# Substitutions in a minibinder against a YopX domain protein

A leucine on a short helix of the target, a YopX protein domain-containing protein, marked the spot where both helices of a 63-residue minibinder met its surface. All structures and outcomes described here were predicted by a model, and none was measured in an experiment.

Target sequence (possibly a single domain of the protein): MKKSDKSIHRICIAKIKRSTMKPYAFKWAAFYENDSKILFQNYPFELHNDELIICSTIIDSDNFSILTSRKLITNKNGILHFGSLINAKNKLYGEFKSDDEDVTFGKVELENGEILQYFIETKRGSMIMIQGVKTSITIQKTTEK

Starting binder: GLPVPEFRERIEALIRAVDGEADAIIEAAGFSEREQRKTNFPALRIKIGLMRLLDEYAERMAQ

Here is the predicted structure of the unmutated complex.
């Protein structure tokens, strides 16, 4: 049975909050406990009426990742890629504890085999995207027996 | 203190005001699409901060 957008959002936010230390002030990362679609109306992607924004890493107008209740979106150097995380697989992600880098990348393999990257703010903000994506994949598996 | 629904209304009004100011700057300057995106990006950061503030207020009031 498919989980609702509200259910997915609530579960992901709960996991993010349990894994992220206050204060929730970060350079690029954010998570959204309220319906925040109005913030992204001028962006080059469509959101379903019931779709909810979960978390994001927004570096600049050409470089960002956004996780919603339905998809993972990455705009990298102005090139937009997105896909559903239903039956996706988490892959490797870069060093997120490093003092040398403020940003790293995660990777997911979509059901169709495509690799989608996403931006991760390192250190205290890292679990926002890592846990958001991991949790979304976990709760949206449809092949469990 | 303000009830959470009233606080939300004030935050949302601020968000609309931020969008209005960004739009006014773009129109007055005659910015290209690229320049418009550059103007809207700082506005987005402000709006994200406002939503964070709303979330924190709601959490505090639920305790």
């Amino acid at each position: 049975m498919k989980k609702s957008d509200k259910s997915i959002h609530r579960i992901c936010i709960a996991k993010i909050k349990r894994s992220t230390m206050k204060p929730y002030a970060f350079k690029w990362a954010a998570f959204y406990e309220n319906d925040s679609k109005i913030l992204f109306q001028n962006y080059p992607f469509e959101l379903h009426n019931d779709e909810l924004i979960i978390c994001s890493t927004i570096i600049d107008s050409d470089n960002f990742s956004i996780l919603t209740s339905r998809k993972l979106i990455t705009n990298k150097n102005g090139i937009l890629h997105f896909g559903s995380l239903i039956n996706a697989k988490n892959k490797l992600y870069g060093e997120f504890k490093s003092d040398d880098e403020d940003v790293t990348f995660g990777k997911v393999e979509l059901e169709n085999g495509e690799i989608l990257q996403y931006f991760i703010e390192t250190k205290r903000g890292s679990m926002i995207m890592i846990q958001g994506v991991k949790t979304s994949i976990t709760i949206q598996k449809t092949t469990e027996k | 203190g303000l009830p959470v629904p009233e606080f939300r209304e004030r935050i949302e009004a601020l968000i609309r005001a931020v969008d209005g100011e960004a739009d006014a700057i773009i129109e007055a300057a005659g910015f290209s699409e690229r320049e418009q995106r550059k103007t809207n990006f700082p506005a987005l950061r402000i709006k994200i901060g406002l939503m964070r503030l709303l979330d924190e207020y709601a959490e505090r009031m639920a305790q």

That leucine, target L39, lay against binder I15 from helix 1 and L44, K47 and M51 from helix 2. Helix 2 supplied most of the interface, running from hydrophobic target residues around I58 to polar ones around E33 and N34. Each mutant was made from the working design, meaning the best design so far, and compared with it.

## 1. R45A

Binder R45, in helix 2, hydrogen-bonded to the backbone of target K27, I58 and I59. If R45A was made, the prediction went, the binder would bind the target worse. The mutant could not be placed reliably, and it was dropped. Alanine probably left too little side chain to reach the target.

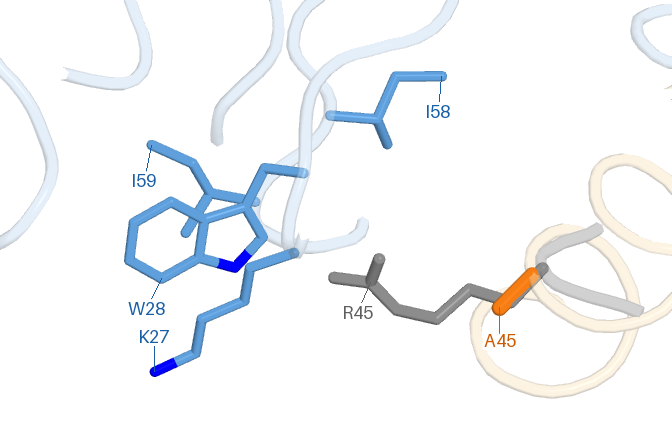
R45A beside target K27, W28, I58 and I59, with the old side chain in gray, the new one in orange and target residues in blue. Dashes in these pictures mark polar contacts in a single prediction; a bond that most other predictions lack is treated as absent in the text.

## 2. E21A

Binder E21, in helix 1, had no lasting contact with the target. Once E21A was made, the binder was predicted to grip the target more tightly than the working design did. A21 made no steady contact either, so the interface did not explain the gain, although alanine may have stabilized the helix. E21A was carried forward.

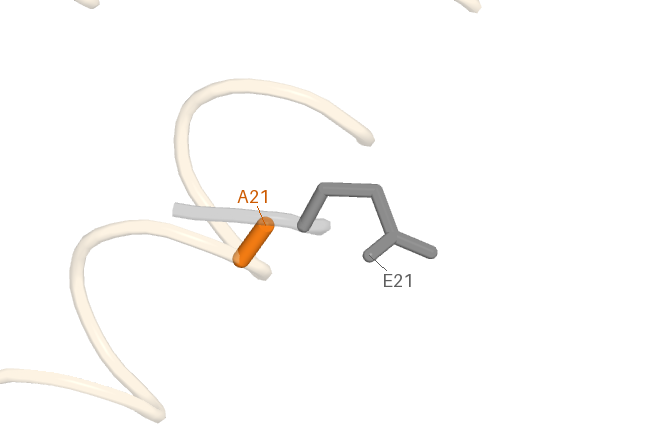
E21A, with no target residue close enough to be drawn.

## 3. N40H

Binder N40, in helix 2, grazed target N42 and Y43. The model suggested that N40H might leave the binder about as potent at binding as the working design. H40 brushed the same residues, apparently trading one marginal polar contact for another. The substitution was not kept.

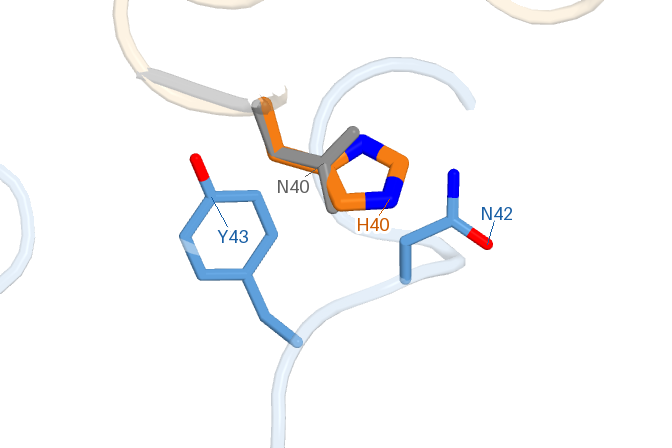
N40H beside target N42 and Y43.

## 4. T39V

Binder T39 sat in helix 2 without consistently touching the target. Following T39V, the target was predicted to be bound worse than by the working design. V39 also stayed off the interface, leaving the loss unexplained by contacts. Valine has a methyl group in place of threonine's hydroxyl, which may have supported the binder's local structure. T39 was retained.

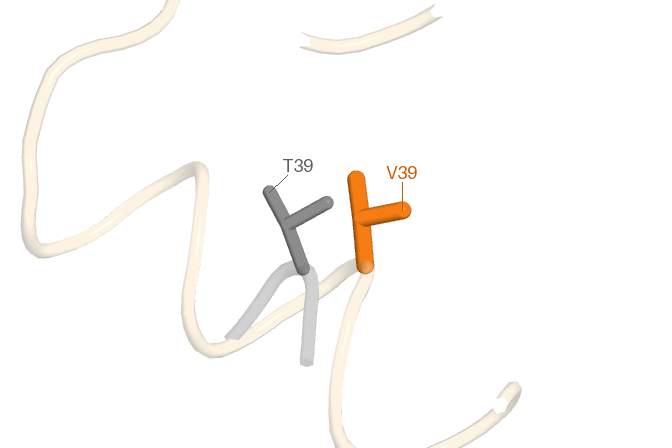
T39V, with no target residue within drawing range.

## 5. L44K and E59D

In helix 2, binder L44 nestled among target L39, F40, Y43 and I58, while binder E59 formed a salt bridge with target K22 and lay near the like-charged E33. For L44K with E59D, the model expected binding to fall sharply. No dependable bound arrangement emerged. Burying a charged lysine in a hydrophobic pocket was the likelier cause, but the shorter aspartate could also have weakened the salt bridge. Both substitutions were discarded.

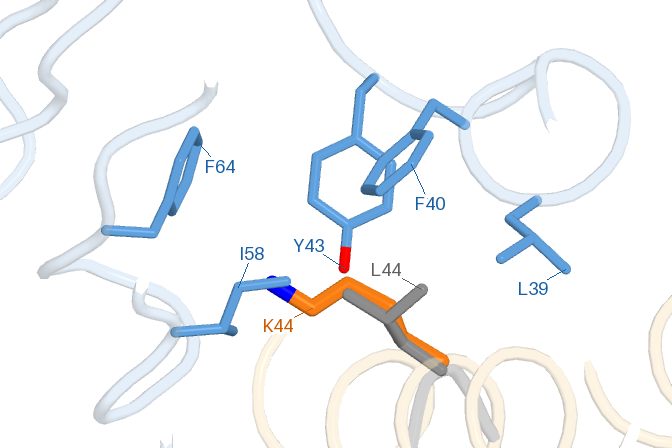
L44K, laid onto the earlier design's pose, among target L39, F40, Y43, I58 and F64.

## 6. R52W

Binder R52, in helix 2, lay against target Y24 and F31, hydrogen-bonded to the F31 backbone and formed a salt bridge with E33. If R52W was made, the binder was expected to bind far worse. Its position on the target became uncertain. Tryptophan can suit aromatic neighbors, but it lacks arginine's charge and flexibility, which this site probably relied on. R52 stayed.

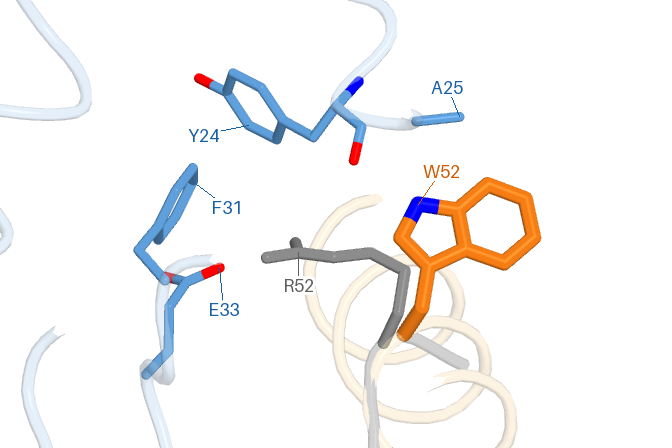
R52W beside target Y24, A25, F31 and E33.

## 7. A58Q

Binder A58, near the end of helix 2, made no regular contact with the target. Once A58Q was made, the modelled grip was tighter than that of the working design. Q58 hydrogen-bonded to target N34. The longer side chain and its amide plausibly bridged a gap that alanine could not. A58Q joined the working design.

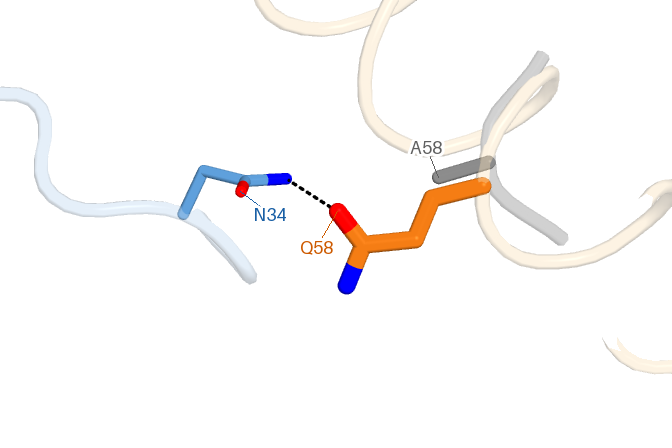
A58Q beside target N34.

## 8. N40H

N40H was tried again, now alongside binder Q58, with N40 still skimming target N42 and Y43. By prediction, it might render the binder about equally potent at binding the target. H40 now rested against target N42, while binder M51 lost its packing against target N34, and the changes may have offset each other. The working design was unchanged.

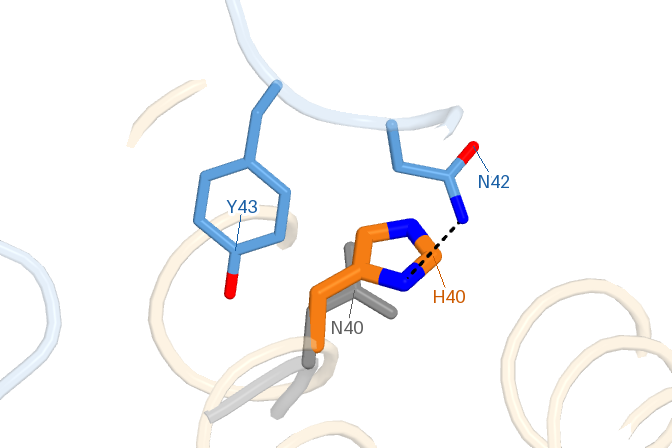
N40H with target N42 and Y43.

## 9. K47T

Binder K47, in helix 2, leaned on target L39 and hydrogen-bonded to its backbone. Following K47T, the target was expected to be bound far worse than by the working design. The model could not settle on a complex. Threonine branches close to the backbone and favors helices less than lysine does, so it may have distorted the helix or crowded target L39. It was rejected.

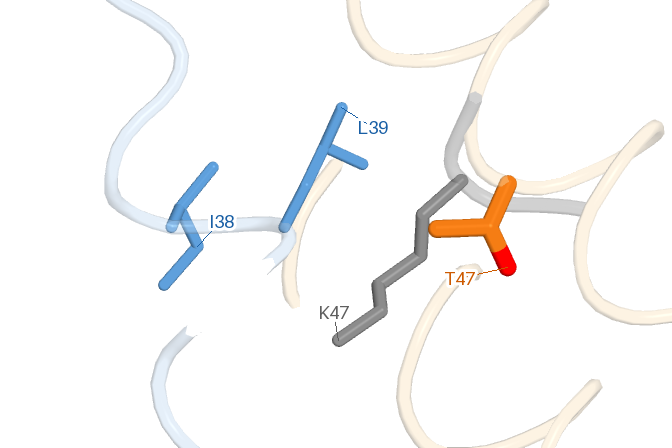
K47T beside target I38 and L39.

## 10. K38E and N40H

Early in helix 2, binder K38 lightly touched target S61, as binder N40 did target N42 and Y43. For K38E with N40H, the model expected binding to rise. E38 still only grazed target S61, and H40 settled against target N42.

N40H alone had made little difference to this same working design, which pointed to K38E, either by itself or in cooperation with the histidine. Its contacts did not show why, though the charge reversal may have improved local electrostatics. Both substitutions were carried forward.

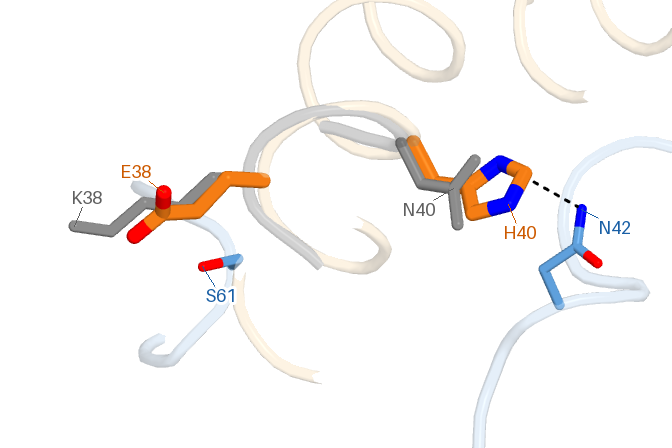
N40H and K38E beside target N42 and S61.

## 11. L44I

Binder L44 still filled the pocket formed by target L39, F40, Y43 and I58. If L44I was made, the binder was predicted to bind worse. I44 touched the same residues, but contacts around it shifted. Binder F41 gained target Y43 and F64 and lost I59, binder I48 gained target A30, and binder D55 lost its hydrogen bond to the target N34 backbone.

Isoleucine's earlier branch probably changed how the helix sat, suggesting that the pocket selected for shape as well as hydrophobicity. L44 was kept.

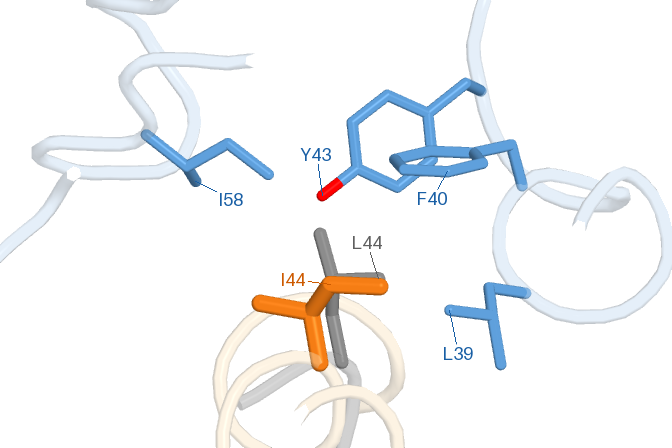
L44I among target L39, F40, Y43 and I58.

## 12. R52V and D55N

Binder R52 lay on target Y24 and F31 and paired with E33. A helical turn away, binder D55 hydrogen-bonded to target N34 and to the backbone of E33 and N34, pressing against E33 despite their shared charge. Once R52V and D55N were made, the computed grip was far looser than the working design's.

V52 scarcely reached target Y24. N55 kept the packing against target E33 and a bond to N34, but lost the backbone bonds. Binder M51 and L54 also came away from target S36 and N34, respectively. Any relief of charge repulsion was apparently outweighed, though the loss could not be assigned to either substitution alone. Neither was kept.

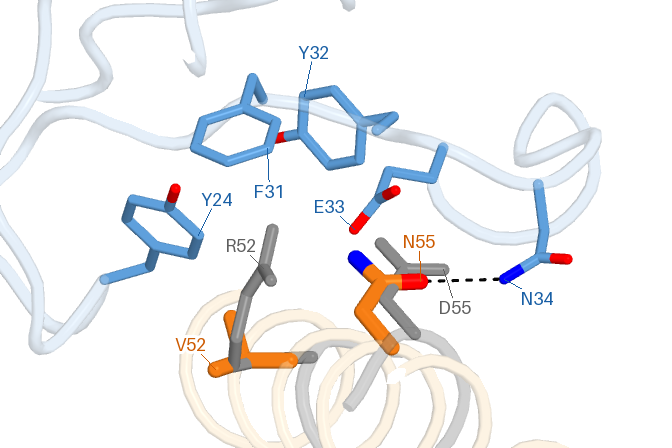
D55N and R52V beside target Y24, F31, Y32, E33 and N34.

## 13. K47G and E56D

Binder K47 held target L39 through packing and a backbone hydrogen bond, whereas binder E56, also in helix 2, had no stable partner on the target. The model indicated that K47G with E56D might render the binder more potent at binding than the working design. G47 only brushed target L39, D56 grazed target Y24, and binder R34 lost a salt bridge with target D62.

These contacts did not account for the gain, and glycine usually destabilizes helices. It may have allowed a close approach that branched threonine had hindered, or E56D may have been responsible. The lysine's contacts were evidently dispensable here. Both substitutions were carried forward.

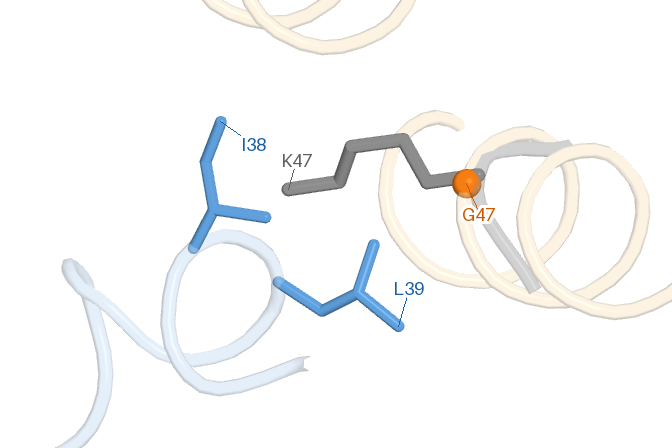
K47G beside target I38 and L39.

## 14. R45I

Binder R45 was hydrogen-bonded to the backbone of target I58 and I59. Following R45I, the target was predicted to be bound about as well as by the working design. I45 made only glancing contact with target I58, and binder Q58 lost its bond to target N34. Given the loss with alanine, bulk may have mattered more than arginine's hydrogen bonds, although the surrounding design had changed in between. R45 remained.

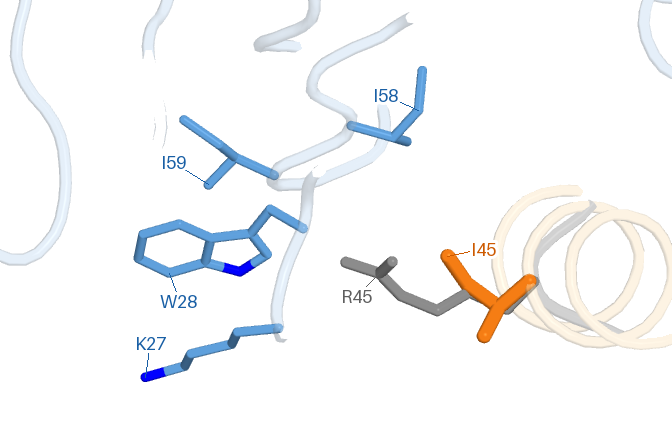
R45I beside target K27, W28, I58 and I59.

## 15. L14A and A29L

Binder L14 and A29, both in helix 1, had no persistent contact with the target. For L14A with A29L, the model expected binding to hold roughly level. Neither new side chain engaged the target. These positions may have been tolerant, or the effects may have cancelled. The pair was not adopted.

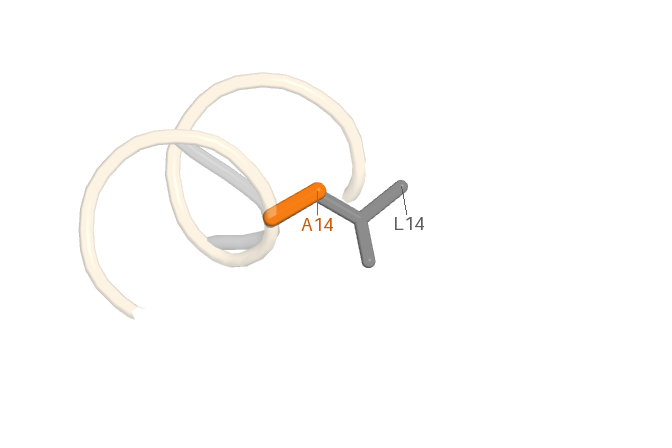
L14A, with no target residue near enough to show.

## 16. I46K

Binder I46 sat between interface positions in helix 2 but had no steady contact with the target itself. If I46K was made, the binder was predicted to bind far worse. No reliable complex was obtained, so contacts offered no explanation. I46 may have belonged to the binder's own hydrophobic core, where a charge could disrupt the fold. The substitution was dropped.

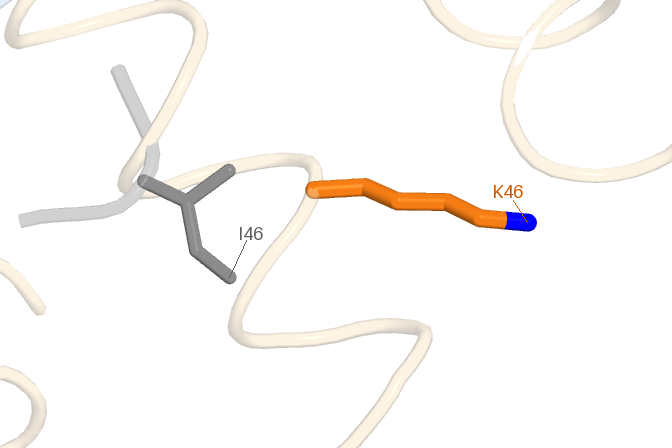
I46K, laid onto the earlier design's pose, with no target residue close enough to be drawn.

## The best design and what the target favored

The best design was mutant 13, which carried E21A, K38E, N40H, K47G, E56D and A58Q. It was predicted to bind far better than the starting binder, and its interface was modelled with confidence.

Final binder: GLPVPEFRERIEALIRAVDGAADAIIEAAGFSEREQRETHFPALRIGIGLMRLLDDYQERMAQ

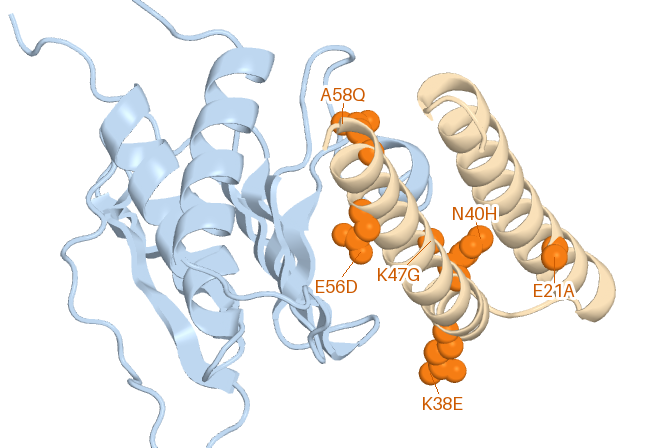
The whole final complex, with the target in pale blue, the binder in pale orange and side chains that differ from the start as orange spheres.

The predictions favored a helix that was hydrophobic along one stretch and polar along the next. Binder position 44 preferred leucine, even over isoleucine, in the pocket of target L39, F40, Y43 and I58. Around it, binder F41 covered target I58 through S61, binder I48 met target Y32, and binder I15 and M51 lay against target L39, although these were never varied.

In the polar stretch, the predictions favored arginine at binder position 52, spanning target Y24, F31 and E33. Binder D55 and Q58 supplied hydrogen bonds around target N34, and binder E59 paired with target K17 and K22. Elsewhere on the binder, position 45 accepted arginine or isoleucine. A21, E38 with H40, and G47 with D56 were favored for reasons the contacts left unclear.

The predictions argued against alanine at binder position 45, threonine at 47, tryptophan at 52 and the paired substitutions that put lysine at 44 or valine at 52. They also disfavored valine at 39 and lysine at 46, positions that made no steady contact with the target but may have held the binding helix in shape.